Reading a Nanobody Interface on a Mostly Apolar Helical Surface

Consider the chemical problem first. The site is a largely apolar stretch of helical surface, built from valines, alanines, an isoleucine and a proline, with a few acidic residues among them. A binder must cover the apolar part with side chains of suitable size, and it must also give the acids a partner of opposite charge. The target is a DinB-like domain-containing protein from Gemmataceae, and the binder is a nanobody, a single antibody domain that makes contact through three loops, CDR1 to CDR3, and some of its framework. Structures and outcomes alike are computed from models of the interface; nothing here has been measured.

Target sequence: MTPPKHPAGEHQPNPNPTPESRAACVAQLESLADQLVAAVAGLDADQLGTKYVNWTIRQIIAHLADSHANAFIRFKWALTEDHPTIKAYKQWEWSQLPDGDLDPSLSIPLIAALHARWAYLVKQLRPKDFAKTFLHPEGGKVYTLDSALEMYAWHGRHHTAQITWIRQNRGW
Starting binder sequence: EVQLVESGGGLVQAGGSLGLSCSASGLTISNNWMGWYRQAPGKQREFVARIFFGFSTRYADTVKGRFTISRDNAKNTVYLQMNSLKPEDTAVYYCSSLDTSFKFYWGQGTLVTVSS

This is the structural model for those sequences.
């Protein structure tokens, strides 16, 4: 069966963030590591090498660690500088580095610790801080901290759904 | 060799309580990420609760306020106290560990059946 492009649906921007919608995004960040443990539960080494199109399950989880480490740094730049331009990274090339093939038991705790610190930071922000911005140099896209928070909460659901889709499609 | 052995499963009436235990050998639970997961027939395994040194305990939304994870480091045992049980809590419950060498371990599971 052909894997869907968006197994958790497309990201839908929220033009009217509220304290409740922000808290929901934070809760999604806080739960991701535990959801990933469930998603890989009982999979052996060969199964963890199964691809969703181009990335193995190992690489998907390593990508989440890499992507969200970058996201956390971008949040801190936006909070400490005026409209900074962030450094784009080559996510395919990063996923092909040797650590992209590590067992998820190394990447998942990193995500957990990173997300605990990230969630703590976000919970301390004033409402006006969420309007702070950064510029992604590829395509000139401007993110507010609100739009970035929502996108990364969705990003976690997206990649988790790739793993659970593999399991459902394979009967695992 | 690491072993995680769950016990305490059984049949219980809706609204009742049940305590699960996970005895660990070959690792020391005080340094490890310890969790409870469950799997109902035909469903994917899902997160229930986690306890880890230096982190707050976490619970799945579906069990918050009803379930409590705890540990006894001297007995090298993790517990899951389950109160106000519902038929949808019926599942095989698995103990899990992520040790300091970053390896996942899973127990064999213990069946909990909640009758209406």
């Amino acid at each position: 069966m052909t894997p869907p492009k968006h197994p958790a649906g497309e990201h839908q921007p929220n033009p009217n963030p509220t304290p409740e919608s922000r808290a929901a995004c934070v809760a999604q960040l806080e739960s991701l590591a535990d959801q990933l443990v469930a998603a890989v539960a009982g999979l052996d080494a060969d199964q963890l090498g199964t691809k969703y199109v181009n990335w193995t399950i190992r690489q998907i989880i390593a990508h989440l660690a890499d992507s969200h480490a970058n996201a956390f740094i971008r949040f801190k730049w936006a909070l400490t500088e005026d409209h900074p331009t962030i450094k784009a990274y080559k996510q395919w090339e990063w996923s092909q580095l040797p650590d992209g093939d590590l067992d998820p038991s190394l990447s998942i705790p990193l995500i957990a610790a990173l997300h605990a610190r990230w969630a703590y930071l976000v919970k301390q922000l004033r409402p006006k801080d969420f309007a702070k911005t950064f510029l992604h140099p590829e395509g000139g896209k401007v993110y507010t901290l609100d739009s970035a928070l929502e996108m990364y909460a969705w990003h976690g659901r997206h990649h988790t759904a790739q793993i659970t889709w593999i399991r459902q499609n394979r009967g695992w | 060799e690491v072993q995680l052995v769950e016990s305490g499963g059984g049949l219980v009436q809706a609204g009742g309580s049940l305590g699960l235990s996970c005895s660990a050998s070959g690792l020391t639970i005080s340094n490890n990420w310890m969790g409870w997961y469950r799997q109902a027939p035909g469903k994917q395994r899902e997160f229930v609760a986690r306890i880890f040194f230096g982190f707050s305990t976490r619970y799945a939304d579906t069990v918050k306020g009803r379930f409590t994870i705890s540990r006894d480091n001297a007995k090298n045992t993790v517990y899951l106290q389950m109160n106000s049980l519902k038929p949808e809590d019926t599942a095989v419950y698995y103990c899990s560990s992520l040790d300091t060498s970053f390896k996942f371990y899973w127990g064999q599971g213990t069946l909990v059946t909640v009758s209406s």

Residues are numbered sequentially along each chain, not by an antibody scheme. On the target, the apolar surface includes Val37, Val40, Ile108, Pro109 and Ala112, and the acids are Glu30 and Asp34. Each candidate below is compared with the baseline, meaning the best design so far, which at first is the starting binder.

The first candidate changes CDR1. Following tryptophan 33 to histidine, binding to the target is predicted to be greatly reduced. In the baseline, binder Trp33 lies against target Ile108 and Ala112. The model finds no reliable placement for the histidine variant, so its contacts cannot be read. A plausible reason is that histidine is smaller and more polar, a poor replacement on an apolar patch. The baseline stays as it was.

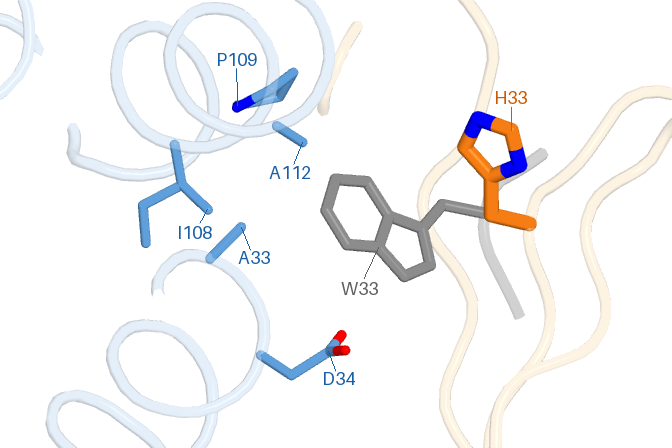
Tryptophan 33 to histidine near target residues Asp34, Ile108 and Ala112, with the old side chain gray, the new one orange and the target's residues blue. Throughout, dashed lines are the polar contacts of just the one model drawn; the description keeps to bonds found in a majority of the models.

The next candidate is in CDR3. Phenylalanine 104 to serine appears strongly detrimental to binding, as modelled. Phe104 of the binder contacts target Val37, Ser105 and Ile108; with serine, no trustworthy pose emerges. Serine is small and polar, so the likely cost is lost apolar cover. The baseline is unchanged.

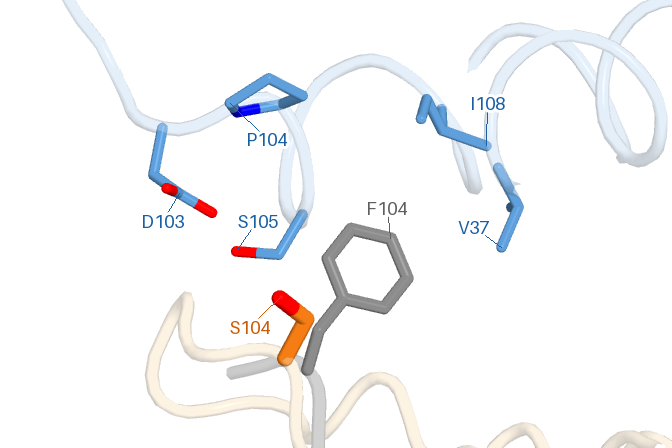
Phenylalanine 104 to serine near target residues Val37, Ser105 and Ile108.

Now two mutations together. What tryptophan 33 to tyrosine with phenylalanine 102 to tyrosine produces, where the target is concerned, is weaker predicted binding. Tyr33 gives up the contacts with Ile108 and Ala112 and hydrogen-bonds to target Asp34 instead. Residue 102, in CDR3, keeps its backbone hydrogen bond to Ser105 and its contacts with Leu106 and Pro109. The visible change is therefore at position 33, where apolar contact is exchanged for a polar one, but the pair does not prove which mutation is responsible. The baseline holds.

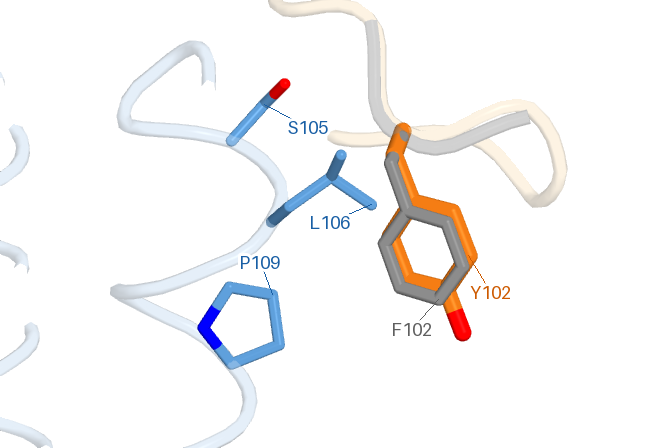
Phenylalanine 102 to tyrosine near target residues Ser105, Leu106 and Pro109.

Flagging arginine 50 to glutamine with phenylalanine 102 to leucine — probably much looser than the running best. Arg50, in CDR2, forms a salt bridge with target Asp34. Glutamine has no charge and cannot keep it, which may explain part of the predicted loss. Leucine also removes an aromatic ring at 102, and with no dependable pose the two effects cannot be separated. The baseline remains the starting binder.

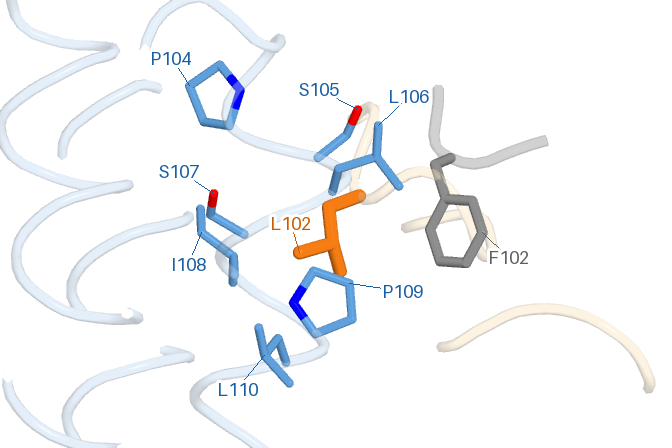
Phenylalanine 102 to leucine near target residues Ser105, Leu106 and Pro109, with the variant laid onto the earlier design's pose.

Under leucine 98 to isoleucine with phenylalanine 102 to tyrosine, the affinity of this binder is predicted to move upward. Ile98, in CDR3, keeps Leu98's contacts with target Ser105 and Pro109. Tyr102 keeps its backbone hydrogen bond to Ser105 and its contact with Leu106, now touching Ser105 rather than Pro109. Nearby, Trp33 gains Val37, while Phe104 gains Val40 and Pro104 and loses Ile108. The improvement may come from this wider apolar contact, though neither mutation can claim it alone. Both are carried forward in the new baseline.

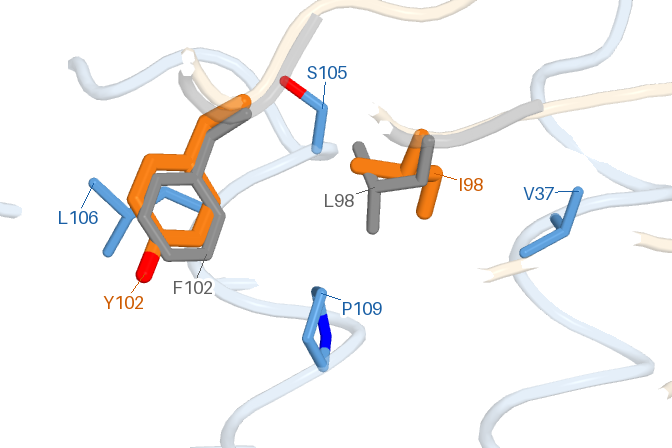
Leucine 98 to isoleucine and phenylalanine 102 to tyrosine near target residues Val37, Ser105, Leu106 and Pro109.

Following arginine 58 to lysine, binding to the target is expected to be reduced. Arg58, in CDR2, hydrogen-bonds to the backbone of target Glu30 and forms a salt bridge with Asp34. Lysine still touches Glu30 and Ser31, but its salt bridge is to Glu30, and the hydrogen bond is gone. The charge is the same, so the likely difference is that arginine has more hydrogen-bonding groups. The baseline keeps Arg58.

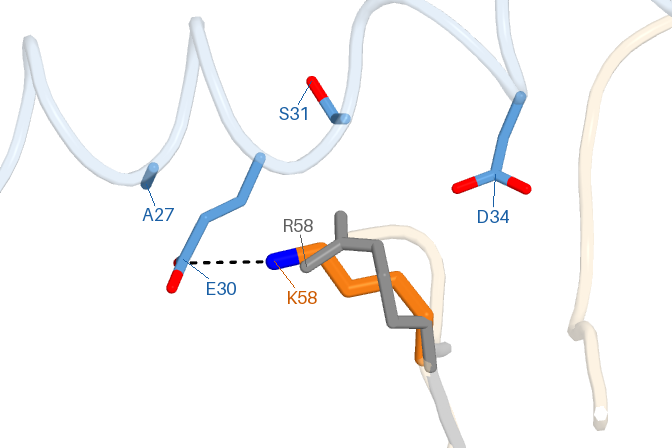
Arginine 58 to lysine near target residues Glu30, Ser31 and Asp34.

Phenylalanine 52 to tyrosine with phenylalanine 104 to tyrosine appears, in the model, strongly detrimental to binding. Phe52, in CDR2, has no lasting contact with the target, whereas Phe104 meets Val37, Val40, Pro104 and Ser105. The variant has no reliable pose. A hydroxyl group placed among apolar residues at 104 is a reasonable suspect, but the pair leaves this open. Neither mutation is kept.

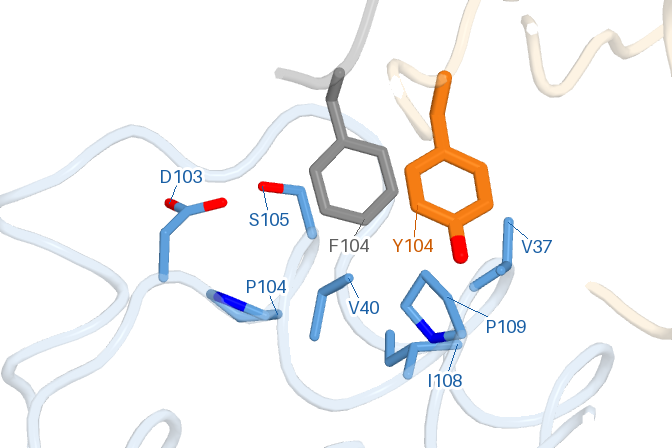
Phenylalanine 104 to tyrosine near target residues Val37, Val40, Pro104 and Ser105.

What tyrosine 102 to leucine produces, where the target is concerned, is weaker predicted binding. The backbone hydrogen bond to Ser105 survives, as does contact with Leu106, but residue 102 no longer touches Ser105 with its side chain, and neither does Ile98. Leucine lacks both the ring and the hydroxyl, and losing them probably costs contact here. Tyr102 stays in the baseline.

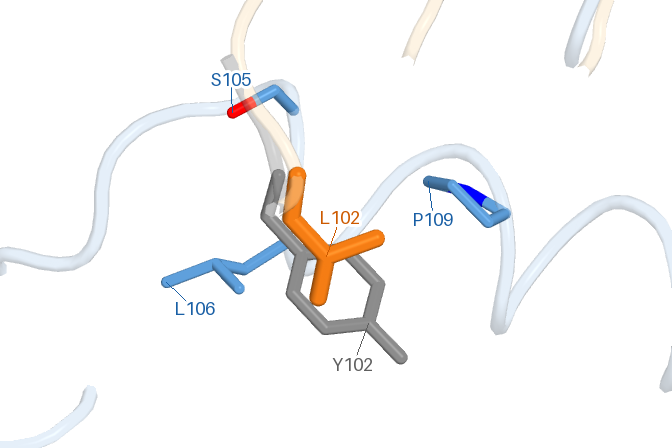
Tyrosine 102 to leucine near target residues Ser105, Leu106 and Pro109.

Flagging isoleucine 98 to valine with phenylalanine 104 to tyrosine — probably much looser than the running best. Ile98 rests on Ser105 and Pro109, and Phe104 on the apolar group around Val37 and Val40. Since the pose is unreliable, the contacts cannot say which change matters more. The baseline is retained.

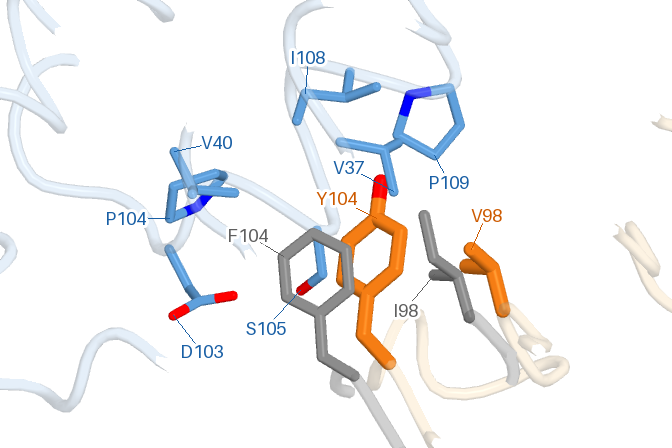
Isoleucine 98 to valine and phenylalanine 104 to tyrosine near target residues Val37, Val40, Ser105 and Pro109.

Under isoleucine 98 to valine alone, the affinity of this binder is predicted to move downward. Valine makes only faint contact with Ser105 and Pro109, as might be expected of a shorter side chain. Trp33 also loses Val37, and Phe104 exchanges Val40 for Ile108. The predicted loss is smaller than for the preceding pair, which hints that tyrosine at 104 is harmful too. Ile98 stays.

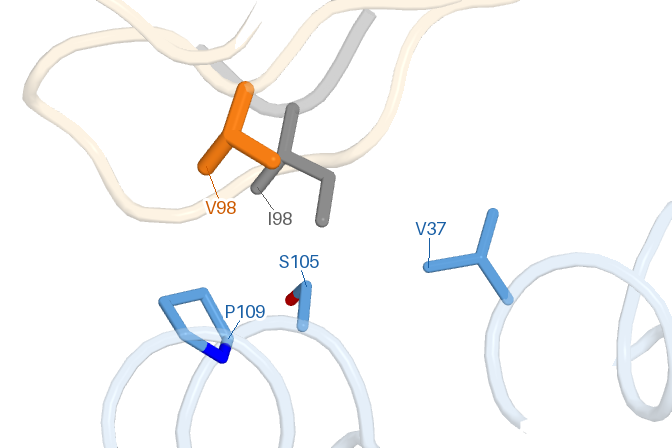
Isoleucine 98 to valine near target residues Val37, Ser105 and Pro109.

Following phenylalanine 55 to aspartate, binding to the target is predicted to be about unaltered. In the current baseline Phe55, in CDR2, has no stable contact with the target, and neither does aspartate. The one recorded loss is a hydrogen bond from binder Gln44 to the backbone of target Thr164, which seems to matter little here. The baseline keeps Phe55.

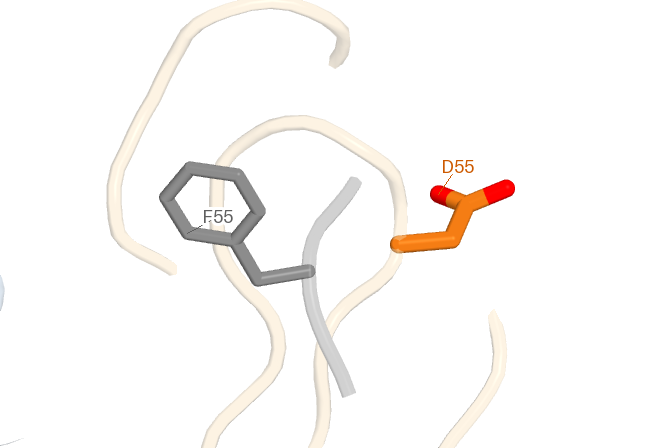
Phenylalanine 55 to aspartate, with the old binder laid onto the new pose and no target residue close enough to be drawn.

Phenylalanine 104 to proline appears strongly detrimental to binding, by prediction. Of the contacts with Val37, Val40, Pro104 and Ser105, only the one with Ser105 remains. Proline is apolar, so polarity is not the issue; its side chain is probably too small to cover the valines. Phe104 stays in the baseline.

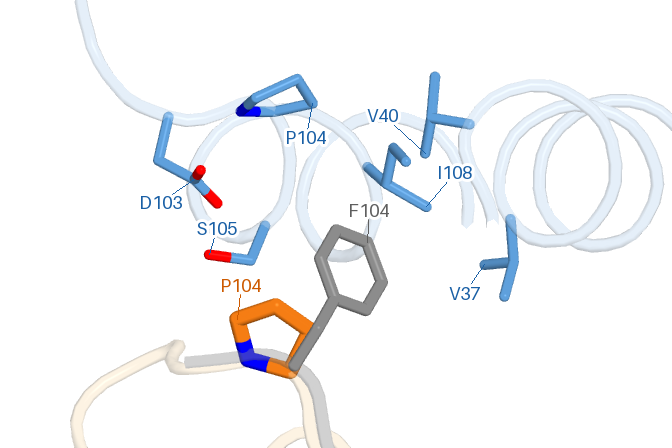
Phenylalanine 104 to proline near target residues Val37, Val40, Pro104 and Ser105.

What isoleucine 98 to proline produces, where the target is concerned, is much weaker predicted binding. Pro98 still meets Pro109 but loses Ser105. Around it, Tyr102 also loses Ser105, Phe104 exchanges Val40 for Ile108, and Gln44 loses its bond to Thr164. Less side-chain bulk at 98 is a likely contributor, as it was for valine. The baseline stands.

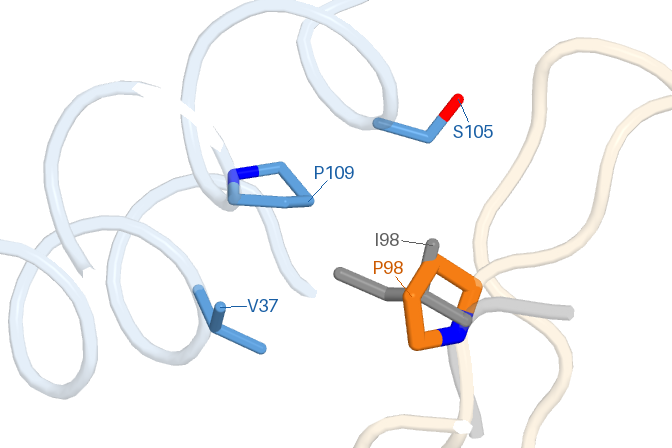
Isoleucine 98 to proline near target residues Val37, Ser105 and Pro109.

Flagging lysine 103 to histidine — probably indistinguishable from the running best. Either residue, in CDR3, only grazes target Ser105. The Gln44 bond to Thr164 disappears again, with no evident predicted cost. Lysine's charge has no partner here, so little seems to be lost with it. Lys103 is kept.

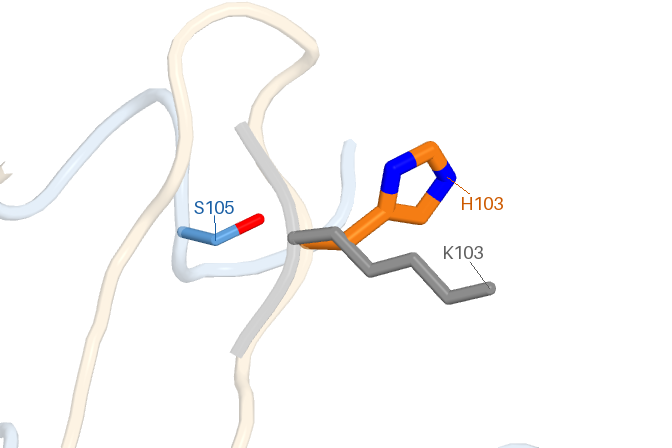
Lysine 103 to histidine near target residue Ser105.

Under phenylalanine 104 to asparagine, the affinity of this binder is predicted to move sharply downward. No dependable pose replaces the contacts of Phe104 with Val37, Val40, Pro104 and Ser105. Asparagine is polar and smaller, which suits apolar neighbors poorly. The baseline keeps Phe104.

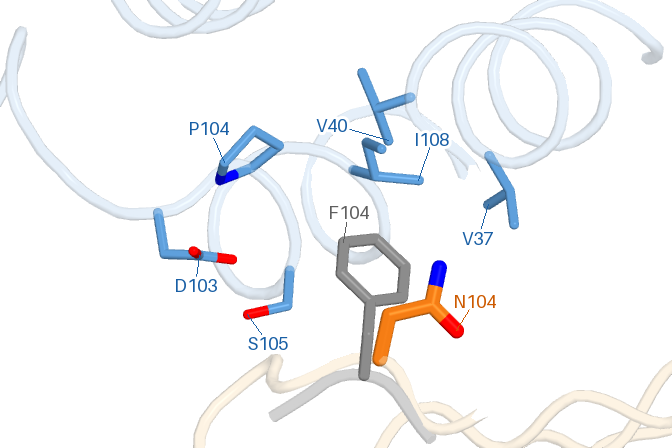
Phenylalanine 104 to asparagine near target residues Val37, Val40, Pro104 and Ser105, with the variant laid onto the earlier design's pose.

Following phenylalanine 104 to methionine, binding to the target is predicted to be enhanced. Met104 keeps Val37, Val40 and Ser105 and gives up Pro104; the Gln44 bond to Thr164 is lost as well. Contact counts alone therefore do not explain the gain. Methionine is, however, both apolar and long, so it can still cover the valines. Met104 joins the baseline.

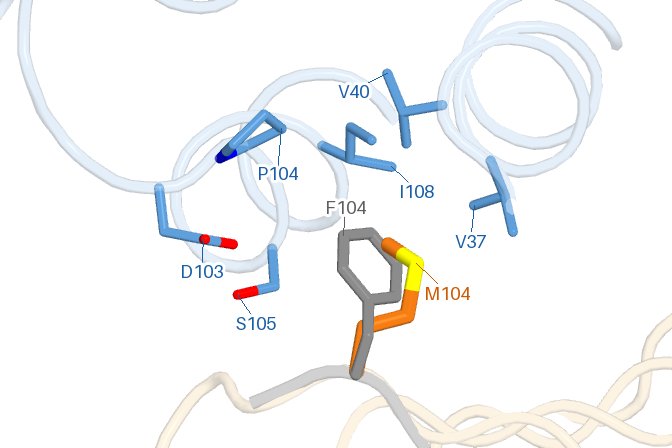
Phenylalanine 104 to methionine near target residues Val37, Val40, Pro104 and Ser105.

Phenylalanine 52 to tryptophan appears beneficial to binding, as predicted. Phe52 had no stable contact with the target; Trp52 reaches Pro109 and Ala112, and Trp33 regains Ile108. The larger aromatic surface probably accounts for the new apolar contact. Trp52 is carried forward.

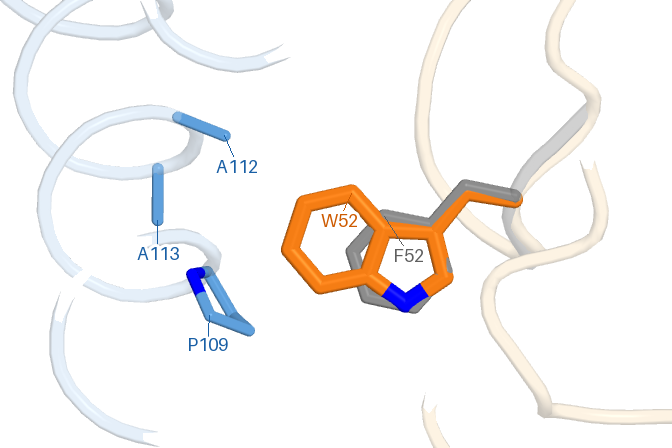
Phenylalanine 52 to tryptophan near target residues Pro109, Ala112 and Ala113.

What arginine 50 to methionine with arginine 58 to phenylalanine produces, where the target is concerned, is much weaker predicted binding. Met50 touches Ala38 and Phe58 touches Gln35, and the binder sits in a different pose. Both salt bridges to Asp34 are gone, along with the hydrogen bond to Glu30. Removing two positive charges near two acids is a likely cause, though the shares cannot be divided. The baseline keeps both arginines.

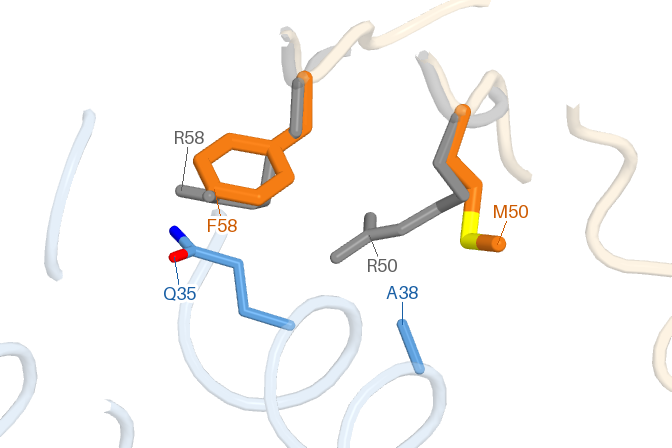
Arginine 58 to phenylalanine and arginine 50 to methionine near target residues Gln35 and Ala38, with the old binder laid onto the new pose.

The overall best design is thus the starting binder with Trp52, Ile98, Tyr102 and Met104, and its predicted binding is far stronger than the start's.

Final binder sequence: EVQLVESGGGLVQAGGSLGLSCSASGLTISNNWMGWYRQAPGKQREFVARIWFGFSTRYADTVKGRFTISRDNAKNTVYLQMNSLKPEDTAVYYCSSIDTSYKMYWGQGTLVTVSS

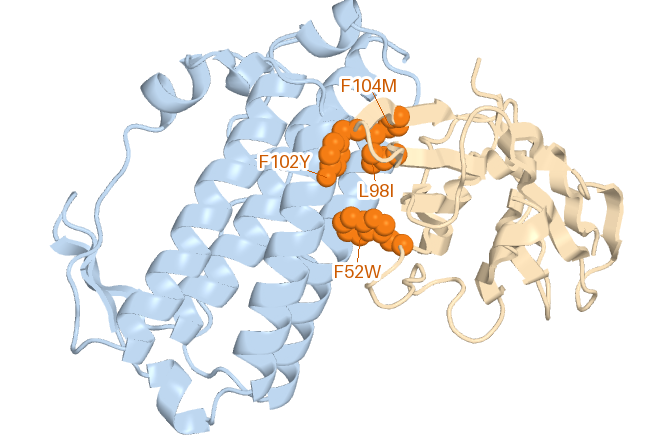
The whole final complex, with the target pale blue, the binder pale orange and the side chains that differ from the start shown as orange spheres.

What, then, does this target want from a binder? The predictions favor large apolar or aromatic side chains over the surface formed by Val37, Val40, Ile108, Pro109 and Ala112. At 33, tryptophan is favored: histidine fares much worse, and tyrosine fares worse in company with another mutation. At 104, the side chain should be long and apolar. Methionine is preferred to phenylalanine, while serine, asparagine and proline all fare badly, and tyrosine does so in both of its pairings. At 52, tryptophan adds contact that phenylalanine lacks.

At 98, isoleucine is favored over valine and proline; its advantage over leucine was seen only alongside Tyr102. At 102, tyrosine is favored over leucine, but its comparison with phenylalanine was never isolated. For Glu30 and Asp34, the predictions favor arginine at 50 and 58. Lysine at 58 is a weaker substitute even with its charge intact, whereas position 50 was changed only in pairs, so its own share is uncertain. Positions 55 and 103 tolerated the single changes tried, which suggests they matter less. Above all, avoid small or polar residues at 104, reduced bulk at 98, and the loss of positive charge facing the acids.